# Refining a nanobody against a Nocardia recombinase domain

A methionine projected from a helix of the target, offering a greasy side chain among charged neighbours. The target was a resolvase/invertase-type recombinase catalytic domain-containing protein from Nocardia, possibly just one domain of it, and the binder was a 121-residue nanobody. All structures and binding effects came from computed models of the complex, not from measurements.

Target sequence: MASGELPKGPPRALGYIDRTLPGWPANEQRVIAHAVKLGYSLVRIVFRTAGDIDDPIMRLLDRIGGYNVAAVVVPSVEHLGERLRIVCAACDVEAVEPEVTYARARPTIPSGPDSASRDSQPEVGD

Starting nanobody: QVQLVESGGGLVQAGGSLRLSCAASGYTSSIAIIGWFRQAPGKEREGVAAMPWGGGDTLYADSVKGRFTISRDKGKNTVYLQMDSLKPEDTATYYCAALAFTRGGGVPNHWGQGTQVTVSS

This is the structural model for those sequences.
């Protein structure tokens, strides 16, 4: 960082935490610390809470575009569950534990020319 | 750039159905995710349904699951929201929205103009 040739400011990230899962008191700090560790500016954390009437993943998707973020940081991929793939369509997902990066998928036609070989398997971001 | 134009809104009795359409044009190969949001007067905008542009898992707000279906015709740049079993609570302006990549690497929102859906009791 001290080279004098800094890029634009750090890329932005959002956090996502499902508070219906265990670890919620510490998960916030884990997400904040991991974002700092990886060099992101953490803008907001989106929470799923019990009794939500809106879908928090829909809020997350809206804010990914609104803040133009590079990544979503989660305590573990379990917090996104089945929605990992749709989030990876827009940005990277950075899990704290185990520490894993799920790379953003490139926009493509589903399965390319041979959809039979891929239709029966889940698509996860590249 | 990407442009989105909604159609199909209107007035319908509770229990009825409507189908909204969203025509996407411009650089549609850049679209990552497309979906529908809605906003009632005095309320915050809320997501209704979304799908990856290339297909795959769809996402619905809990309040519309089992009643609304998002879909896209293969080979067309049109996305639909089939709305069945409509309730007065579904009354809102419905917006088509897309996350689309730019040359700068961002994925900003793109919004249509909105179409009004009014469900009378």
């Amino acid at each position: 960082m001290a080279s004098g040739e800094l890029p634009k400011g750090p890329p932005r990230a959002l956090g996502y935490i499902d508070r219906t899962l265990p670890g919620w008191p510490a998960n916030e700090q884990r997400v904040i610390a991991h974002a700092v560790k990886l060099g992101y500016s953490l803008v907001r954390i989106v929470f799923r809470t019990a009794g939500d009437i809106d879908d928090p993943i829909m809020r997350l998707l809206d804010r990914i575009g609104g803040y133009n973020v590079a990544a979503v940081v989660v305590p573990s991929v379990e917090h996104l569950g089945e929605r990992l793939r749709i989030v990876c369509a827009a940005c990277d997902v950075e899990a704290v534990e185990p520490e894993v990066t799920y790379a953003r998928a490139r926009p493509t036609i589903p399965s390319g020319p041979d959809s039979a070989s891929r239709d029966s398997q889940p698509e996860v971001g590249d | 750039q990407v442009q989105l134009v909604e159609s199909g809104g209107g007035l319908v009795q509770a229990g009825g159905s409507l189908r909204l359409s969203c025509a996407a044009s411009g650089y549609t190969s850049s679209i990552a995710i497309i979906g529908w949001f809605r906003q009632a007067p005095g309320k915050e905008r809320e997501g209704v349904a979304a799908m990856p542009w290339g297909g795959g898992d769809t996402l619905y707000a809990d309040s519309v699951k089992g009643r609304f279906t998002i879909s896209r015709d293969k080979g067309k740049n049109t996305v639909y929201l089939q709305m069945d079993s409509l309730k007065p609570e579904d009354t809102a302006t419905y917006y088509c929205a897309a996350l689309a990549f730019t040359r700068g690497g961002g994925v900003p929102n793109h919004w249509g103009q909105g179409t009004q859906v009014t469900v009378s009791s």

Numbering ran sequentially along each chain, without an antibody scheme. Initially, the binder's Ala50 and Leu59 covered that methionine, target Met58, while its Ile33 and Pro52 rested on target Ile86. Binder Arg45 and Asp57 formed salt bridges with target Asp62 and Arg85, respectively, and the CDR3 loop reached target Gly65, Asn68 and Arg104. Each step modified the best design so far, called the parent sequence.

## 1. Ala32→Phe and Gly105→Trp

In predicted binding, the Ala32→Phe and Gly105→Trp variant was severely impaired. Ala32 in CDR1 had grazed target Ala89, and the backbone of Gly105 in CDR3 had hydrogen-bonded to target Arg104. The variant could not be placed reliably on the target. Either bulky ring may have lacked room, and both were discarded.

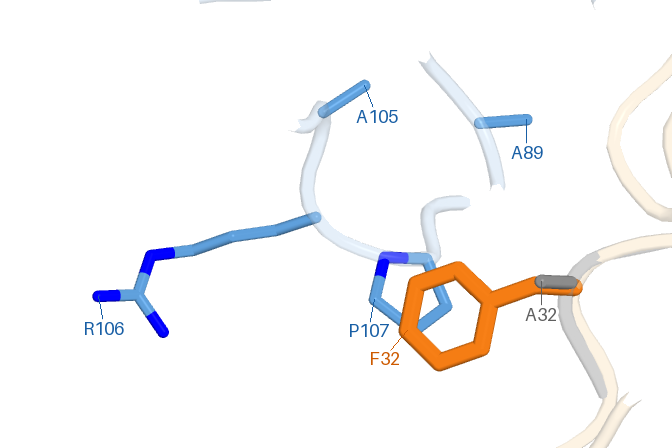
Ala32→Phe laid onto the parent's pose near target Ala89, Ala105, Arg106 and Pro107, with the old side chain gray, the new one orange and target residues blue. Each close-up shows one of several predicted models, with close polar atoms joined by dashes; only those that persist from model to model count as bonds in the text.

## 2. Pro108→Leu

Versus the parent sequence, Pro108→Leu was predicted to be the stronger binder. The CDR3 proline had only brushed target Gly65 and Asn68, whereas leucine settled against Asn68 in a shifted pose. A longer side chain or a freer backbone may have improved the fit. Leu108 was carried forward.

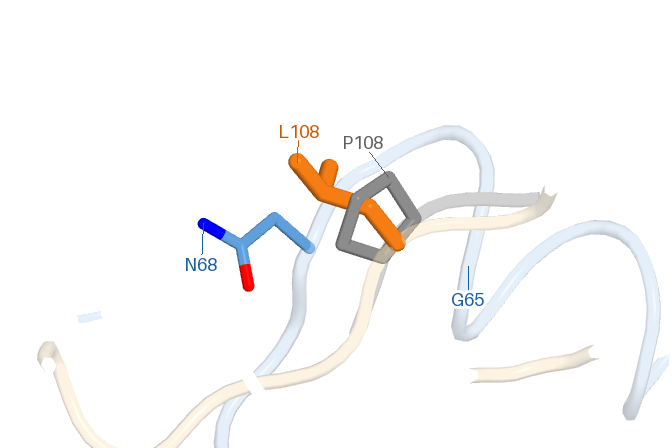
Pro108→Leu near target Gly65 and Asn68, with the old binder laid onto the new pose.

## 3. Leu59→Glu

As a variant of the parent sequence, Leu59→Glu was modelled as a far weaker binder and was dropped. Leu59 in CDR2 had nestled among target Ile57, Met58 and Arg83, and with glutamate no dependable pose emerged. A charge was probably costly on this largely hydrophobic patch.

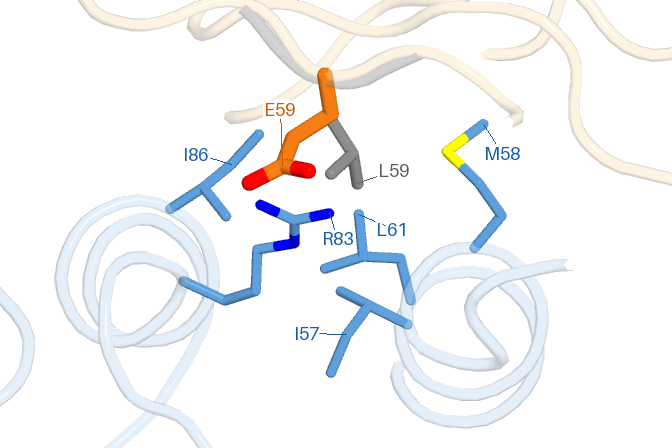
Leu59→Glu laid onto the parent's pose near target Ile57, Met58, Leu61, Arg83 and Ile86.

## 4. Ser30→Met and Leu59→Phe

For this binder, Ser30→Met with Leu59→Phe was predicted to hinder binding greatly. Ser30 in CDR1 had no stable contact, whereas Leu59 lay on the patch around target Met58. The variant found no convincing pose and was set aside. A rigid ring may have fitted poorly there, although the pairing left the cause uncertain.

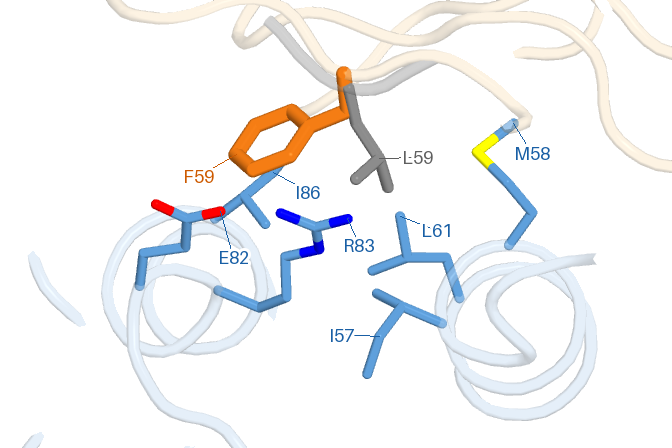
Leu59→Phe laid onto the parent's pose near target Ile57, Met58, Glu82 and Arg83.

## 5. Ala32→Ile and Gly106→Asp

Introduced together, Ala32→Ile and Gly106→Asp were a setback for computed binding. Ile32 pressed on target Ala89, which alanine had only grazed. In CDR3, Asp106 replaced glycine's faint contacts with a salt bridge to target Lys8 and a hydrogen bond to target Asn68, and the pose moved. These apparent gains did not explain the result, and neither substitution was kept.

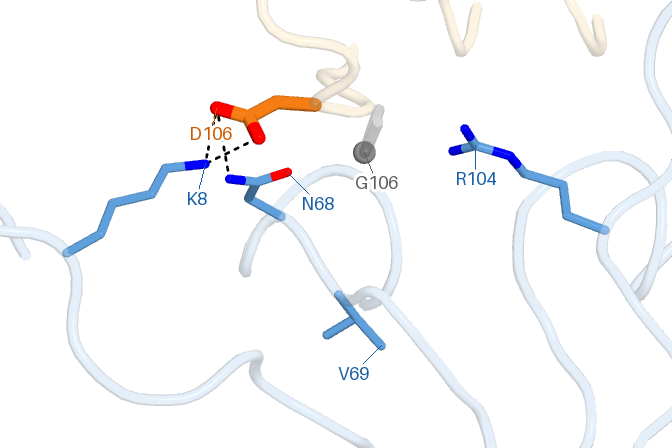
Gly106→Asp with target Lys8, Asn68, Val69 and Arg104.

## 6. Pro52→Val and Phe101→Asn

The prediction placed Pro52→Val with Phe101→Asn above the parent sequence. Val52 in CDR2 retained proline's contact with target Ile86 and added Ala89. In CDR3, Phe101 had leaned on target Arg104 and Pro107, while Asn101 hydrogen-bonded to that arginine. Broader hydrophobic contact, the new polar partner or both may have helped, and both substitutions were carried forward.

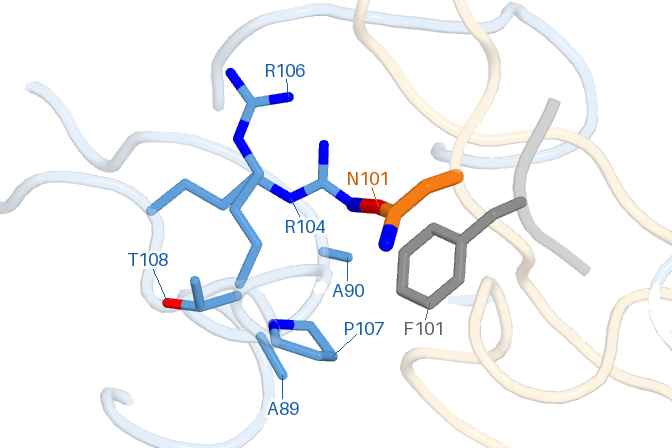
Phe101→Asn with target Ala89, Ala90, Arg104 and Pro107.

## 7. Leu59→Arg

In modelled binding, the Leu59→Arg variant was heavily impaired and was rejected. Leucine's contacts with target Ile57, Met58 and Arg83 gave way to a complex with no reliable arrangement. Arginine presumably suited neither the hydrophobic surface nor the positive charge of target Arg83.

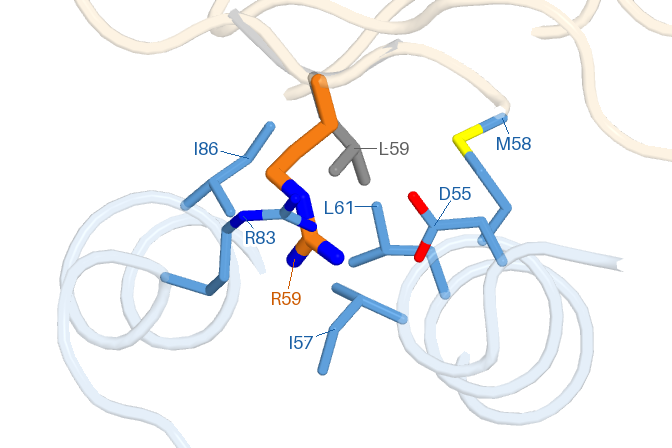
Leu59→Arg laid onto the parent's pose near target Asp55, Ile57, Met58 and Arg83.

## 8. Thr28→Ile and Asn109→Phe

Compared with the parent sequence, Thr28→Ile with Asn109→Phe was expected to be the weaker binder. Position 28 in CDR1 made no lasting contact in either form. Asn109 in CDR3 had by now been hydrogen-bonding to both the side chain and backbone of target Asp62. Phenylalanine lay across target Leu61, Asp62 and Gly65 but could not supply those bonds, a plausible reason for the decline. The pair was dropped.

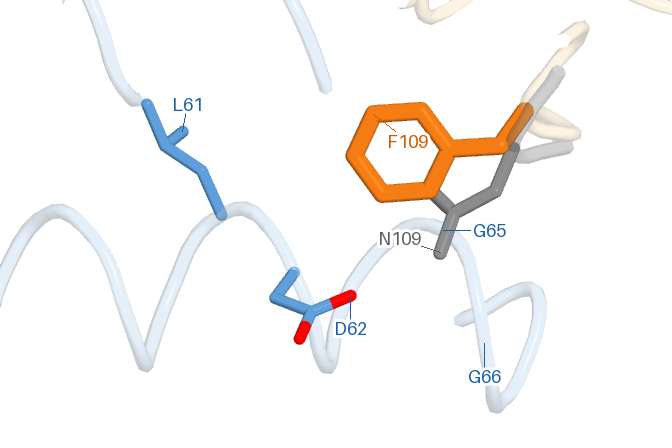
Asn109→Phe with target Leu61, Asp62, Gly65 and Gly66.

## 9. Val107→Ala and Asn109→Phe

The variant carrying Val107→Ala and Asn109→Phe was predicted to bind more weakly than its parent. In CDR3, Ala107 gave up valine's packing against target Ile64 and Ala90, and Phe109 again lacked the bonds to target Asp62. The shifted pose offered backbone hydrogen bonds with target Gly65, Asn68 and Val69 and extra packing elsewhere, apparently too little to compensate. Neither substitution was retained.

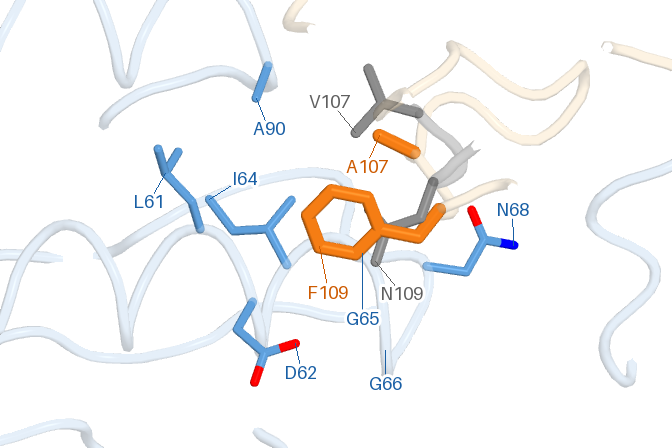
Val107→Ala and Asn109→Phe with target Asp62, Ile64, Gly65, Asn68 and Ala90.

## 10. Tyr27→Arg and Ser29→Val

For this binder, Tyr27→Arg with Ser29→Val was computed to be roughly neutral. Tyr27 had merely skimmed target Ile109, and neither Ser29 nor the two replacements held a contact. Although the pose shifted, this stretch of CDR1 seemed peripheral. The parent sequence stayed unchanged.

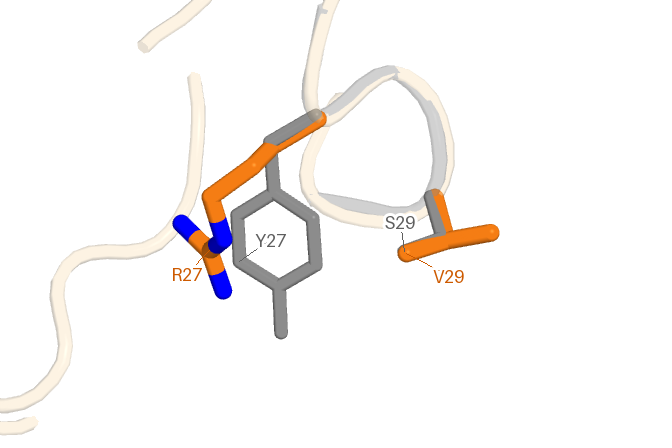
Tyr27→Arg and Ser29→Val, with the old binder laid onto the new pose and no target residue near enough to draw.

## 11. Gly26→Ala and Leu99→Arg

Introducing Gly26→Ala and Leu99→Arg was a major setback for predicted binding. Position 26 in CDR1 remained without a stable contact. In CDR3, Leu99 had rested on target Leu61, whereas arginine reached target Ile64 and hydrogen-bonded to Asn68 and the backbones of Val69 and Ala90. The pose moved, and binder Val107 lost its hold on target Ile64 and Asn68, suggesting competition for the same space. The pair was discarded.

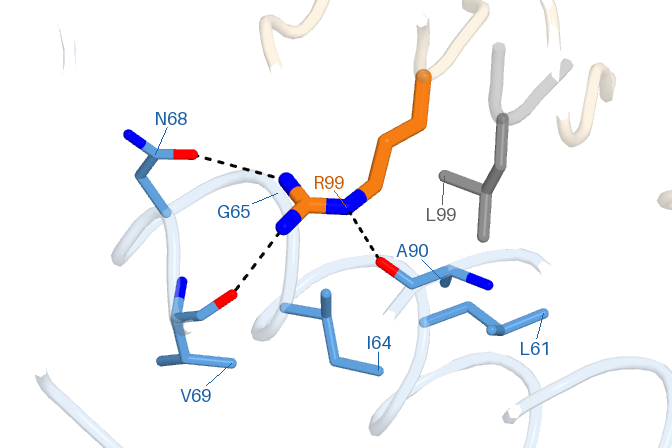
Leu99→Arg with target Leu61, Ile64, Asn68, Val69 and Ala90.

## 12. Ile33→Arg and Val52→Leu

Modelling put Ile33→Arg with Val52→Leu far below the parent sequence. Ile33 in CDR1 and Val52 in CDR2 had jointly covered target Ile86 and Ala89, and their replacement left no trustworthy pose. Charge or added bulk may have disrupted this hydrophobic fit, and neither change was kept.

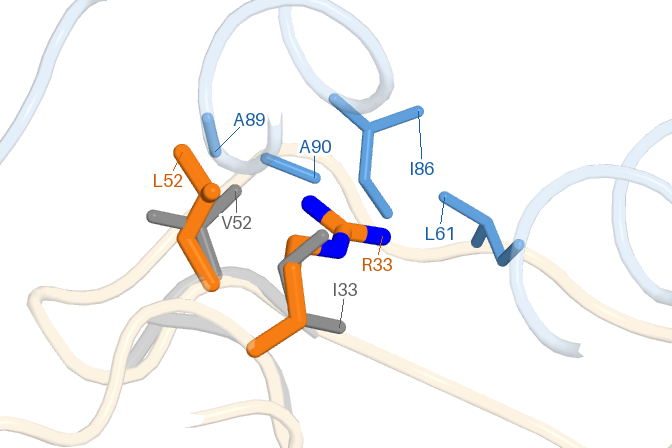
Ile33→Arg and Val52→Leu laid onto the parent's pose near target Leu61, Ile86, Ala89 and Ala90.

## 13. Ser29→Pro and Gly104→Ser

Predicted binding was essentially unchanged by Ser29→Pro and Gly104→Ser. Position 29 in CDR1 still had no regular partner, and Ser104 in CDR3 only brushed target Glu5 and Asn68, where glycine had made no lasting contact. Both apparently lay at the fringe, and the parent sequence was retained.

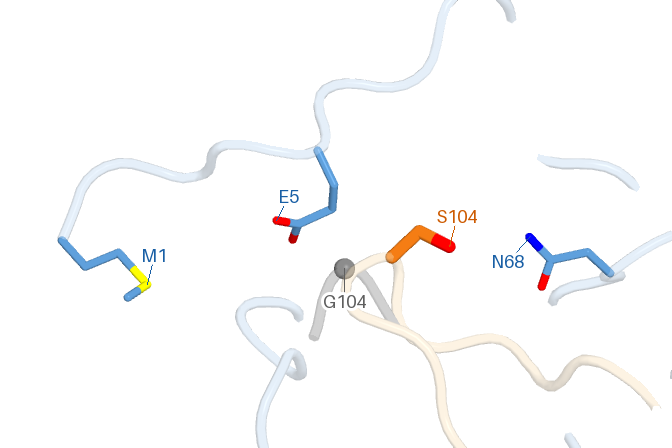
Gly104→Ser with target Met1, Glu5 and Asn68.

## 14. Asp57→Ser and Val107→Arg

Against the parent sequence, Asp57→Ser with Val107→Arg was modelled as the stronger binder. In CDR2, Ser57 hydrogen-bonded to target Arg85, against which aspartate had been resting. Arg107 preserved valine's contacts with target Ile64, Ala90 and Asn68, added a hydrogen bond to the backbone of target Val69, and lay against target Arg104 despite their like charges.

As the pose shifted, binder Leu99 gained packing against target Ile64, Gly65 and Ala90. Arginine's hydrocarbon stem may have stood in for valine while its tip found a polar partner, but its contribution could not be separated from serine's. Both were carried forward.

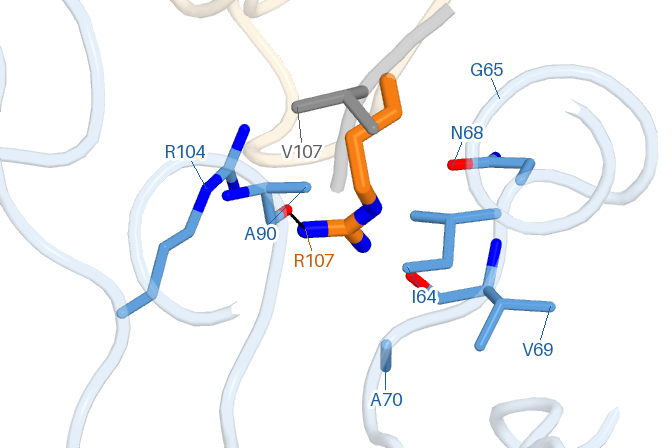
Val107→Arg with target Ile64, Asn68, Val69, Ala90 and Arg104.

## 15. Leu59→Glu

As a variant of the updated parent, Leu59→Glu was a weaker predicted binder and was not kept. The loss was smaller than in step 3, and this time a pose emerged. Glutamate formed a salt bridge with target Arg83 but sat near the like charge of target Asp55. Both it and binder Phe37 lost contact with target Met58, which suggested that covering the methionine mattered more than gaining an ion pair.

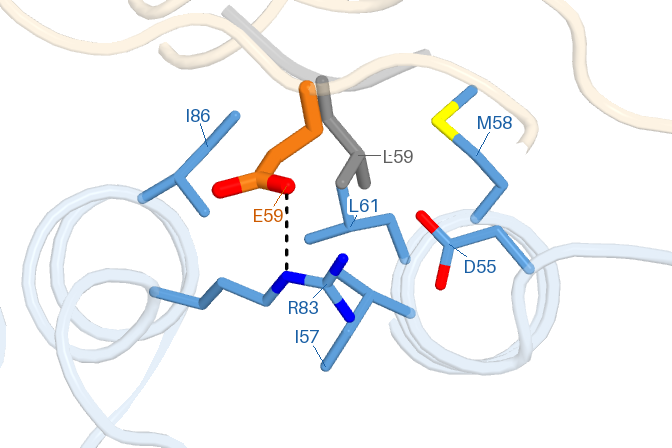
Leu59→Glu with target Asp55, Ile57, Met58 and Arg83.

## 16. Leu99→Trp and Leu108→Ser

In this binder, Leu99→Trp with Leu108→Ser was expected to hinder binding severely. Trp99 traded leucine's contacts with target Ile64, Gly65 and Ala90 for packing and a hydrogen bond at target Leu61, while Ser108 lost a light touch on target Gly65. The altered pose broke the bonds from binder Gly106 to target Arg104 and from binder Asn109 to target Asp62. The large ring may have displaced CDR3, though serine could also have contributed. Both were rejected.

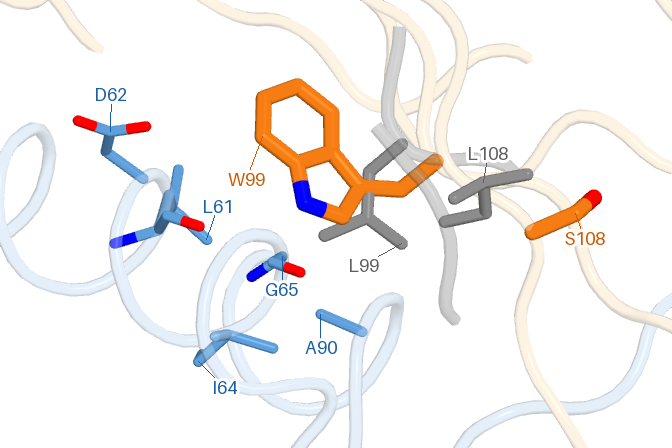
Leu99→Trp and Leu108→Ser with target Leu61, Asp62, Ile64, Gly65 and Ala90.

## 17. Gly54→Asn and Asn109→Ser

Added to the parent sequence, Gly54→Asn and Asn109→Ser set predicted binding back. Position 54 in CDR2 had no consistent contact either way. Ser109 only grazed target Asp62, Gly65 and Gly66, probably being too short to reproduce asparagine's hydrogen bonds. Binder Leu99 and Gly106 also lost contacts, and the pair was dropped.

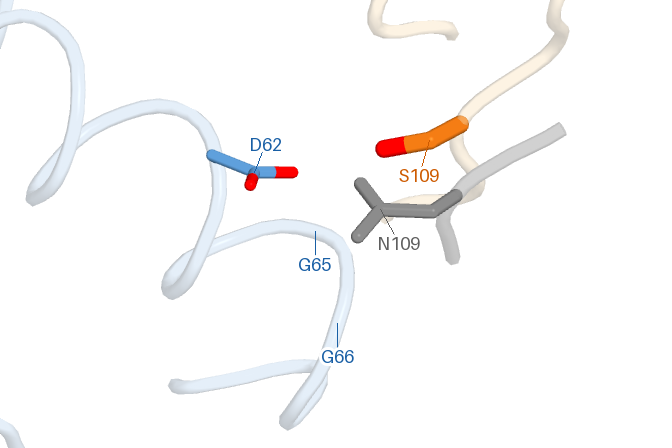
Asn109→Ser with target Asp62, Gly65 and Gly66.

## 18. Ser29→Val and Asn109→Ile

The calculation ranked Ser29→Val with Asn109→Ile below the parent sequence. Position 29 merely swapped a glancing contact with target Val124 for one with target Thr108. Ile109 still lay against target Gly65 but made no hydrogen bonds to target Asp62, again the likely cost, and binder Leu99 slipped off target Gly65. Neither substitution was adopted.

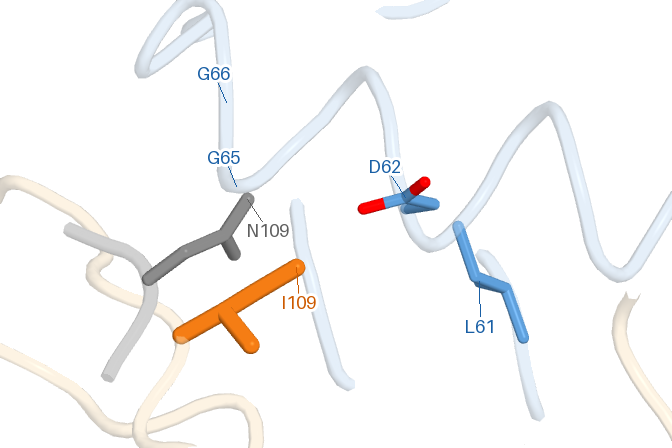
Asn109→Ile with target Leu61, Asp62, Gly65 and Gly66.

## The resulting design

The best design came from step 14 and carried Pro52→Val, Asp57→Ser, Phe101→Asn, Val107→Arg and Pro108→Leu. It was predicted to bind far better than the starting nanobody, with moderate confidence in the modelled interface.

Final sequence: QVQLVESGGGLVQAGGSLRLSCAASGYTSSIAIIGWFRQAPGKEREGVAAMVWGGGSTLYADSVKGRFTISRDKGKNTVYLQMDSLKPEDTATYYCAALANTRGGGRLNHWGQGTQVTVSS

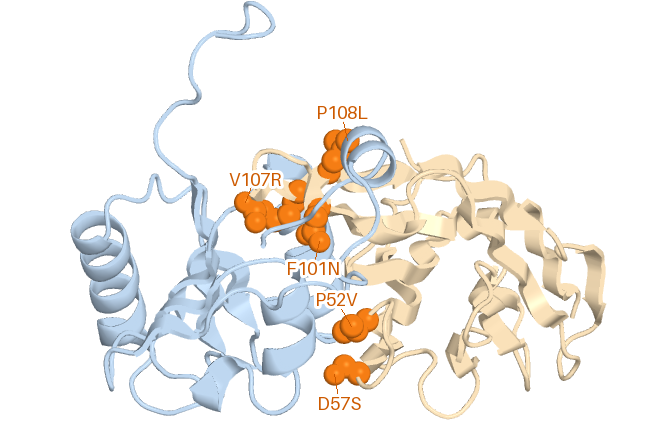
The whole final complex, with the target pale blue, the binder pale orange and the side chains that differ from the start as orange spheres.

## What this target wanted from a binder

The predictions favored modestly sized hydrophobic side chains over the target's helices. Binder Phe37, Ala50 and Leu59 covered target Met58, binder Ile33 and Val52 met the patch of target Ile86 and Ala89, and binder Leu99 lay against target Ile64, Gly65 and Ala90. The clearest evidence was for leucine at binder position 59, over either charge, and at 108, over proline, although Leu108 ended with little direct contact.

Around this core, the predictions favored well-placed hydrogen bonds. Binder Asn109 engaged target Asp62, and every variant replacing it fared worse, though each carried a second substitution. Binder Asn101 and the backbones of Gly105 and Gly106 held target Arg104, binder Ser57 met target Arg85, and binder Arg107 combined packing with a bond to the backbone of target Val69. Val52, Asn101, Ser57 and Arg107 arrived in pairs, so their individual value remained uncertain.

The models argued against charge at binder position 59 and, less directly, against arginine at 33 or 99 and large rings at 32, 59, 99, 105 or 109. Changes at the peripheral positions 27, 29 and 104 offered little. New contacts were generally a poor trade when they uncovered target Met58 or sacrificed the hydrogen bonds to target Asp62.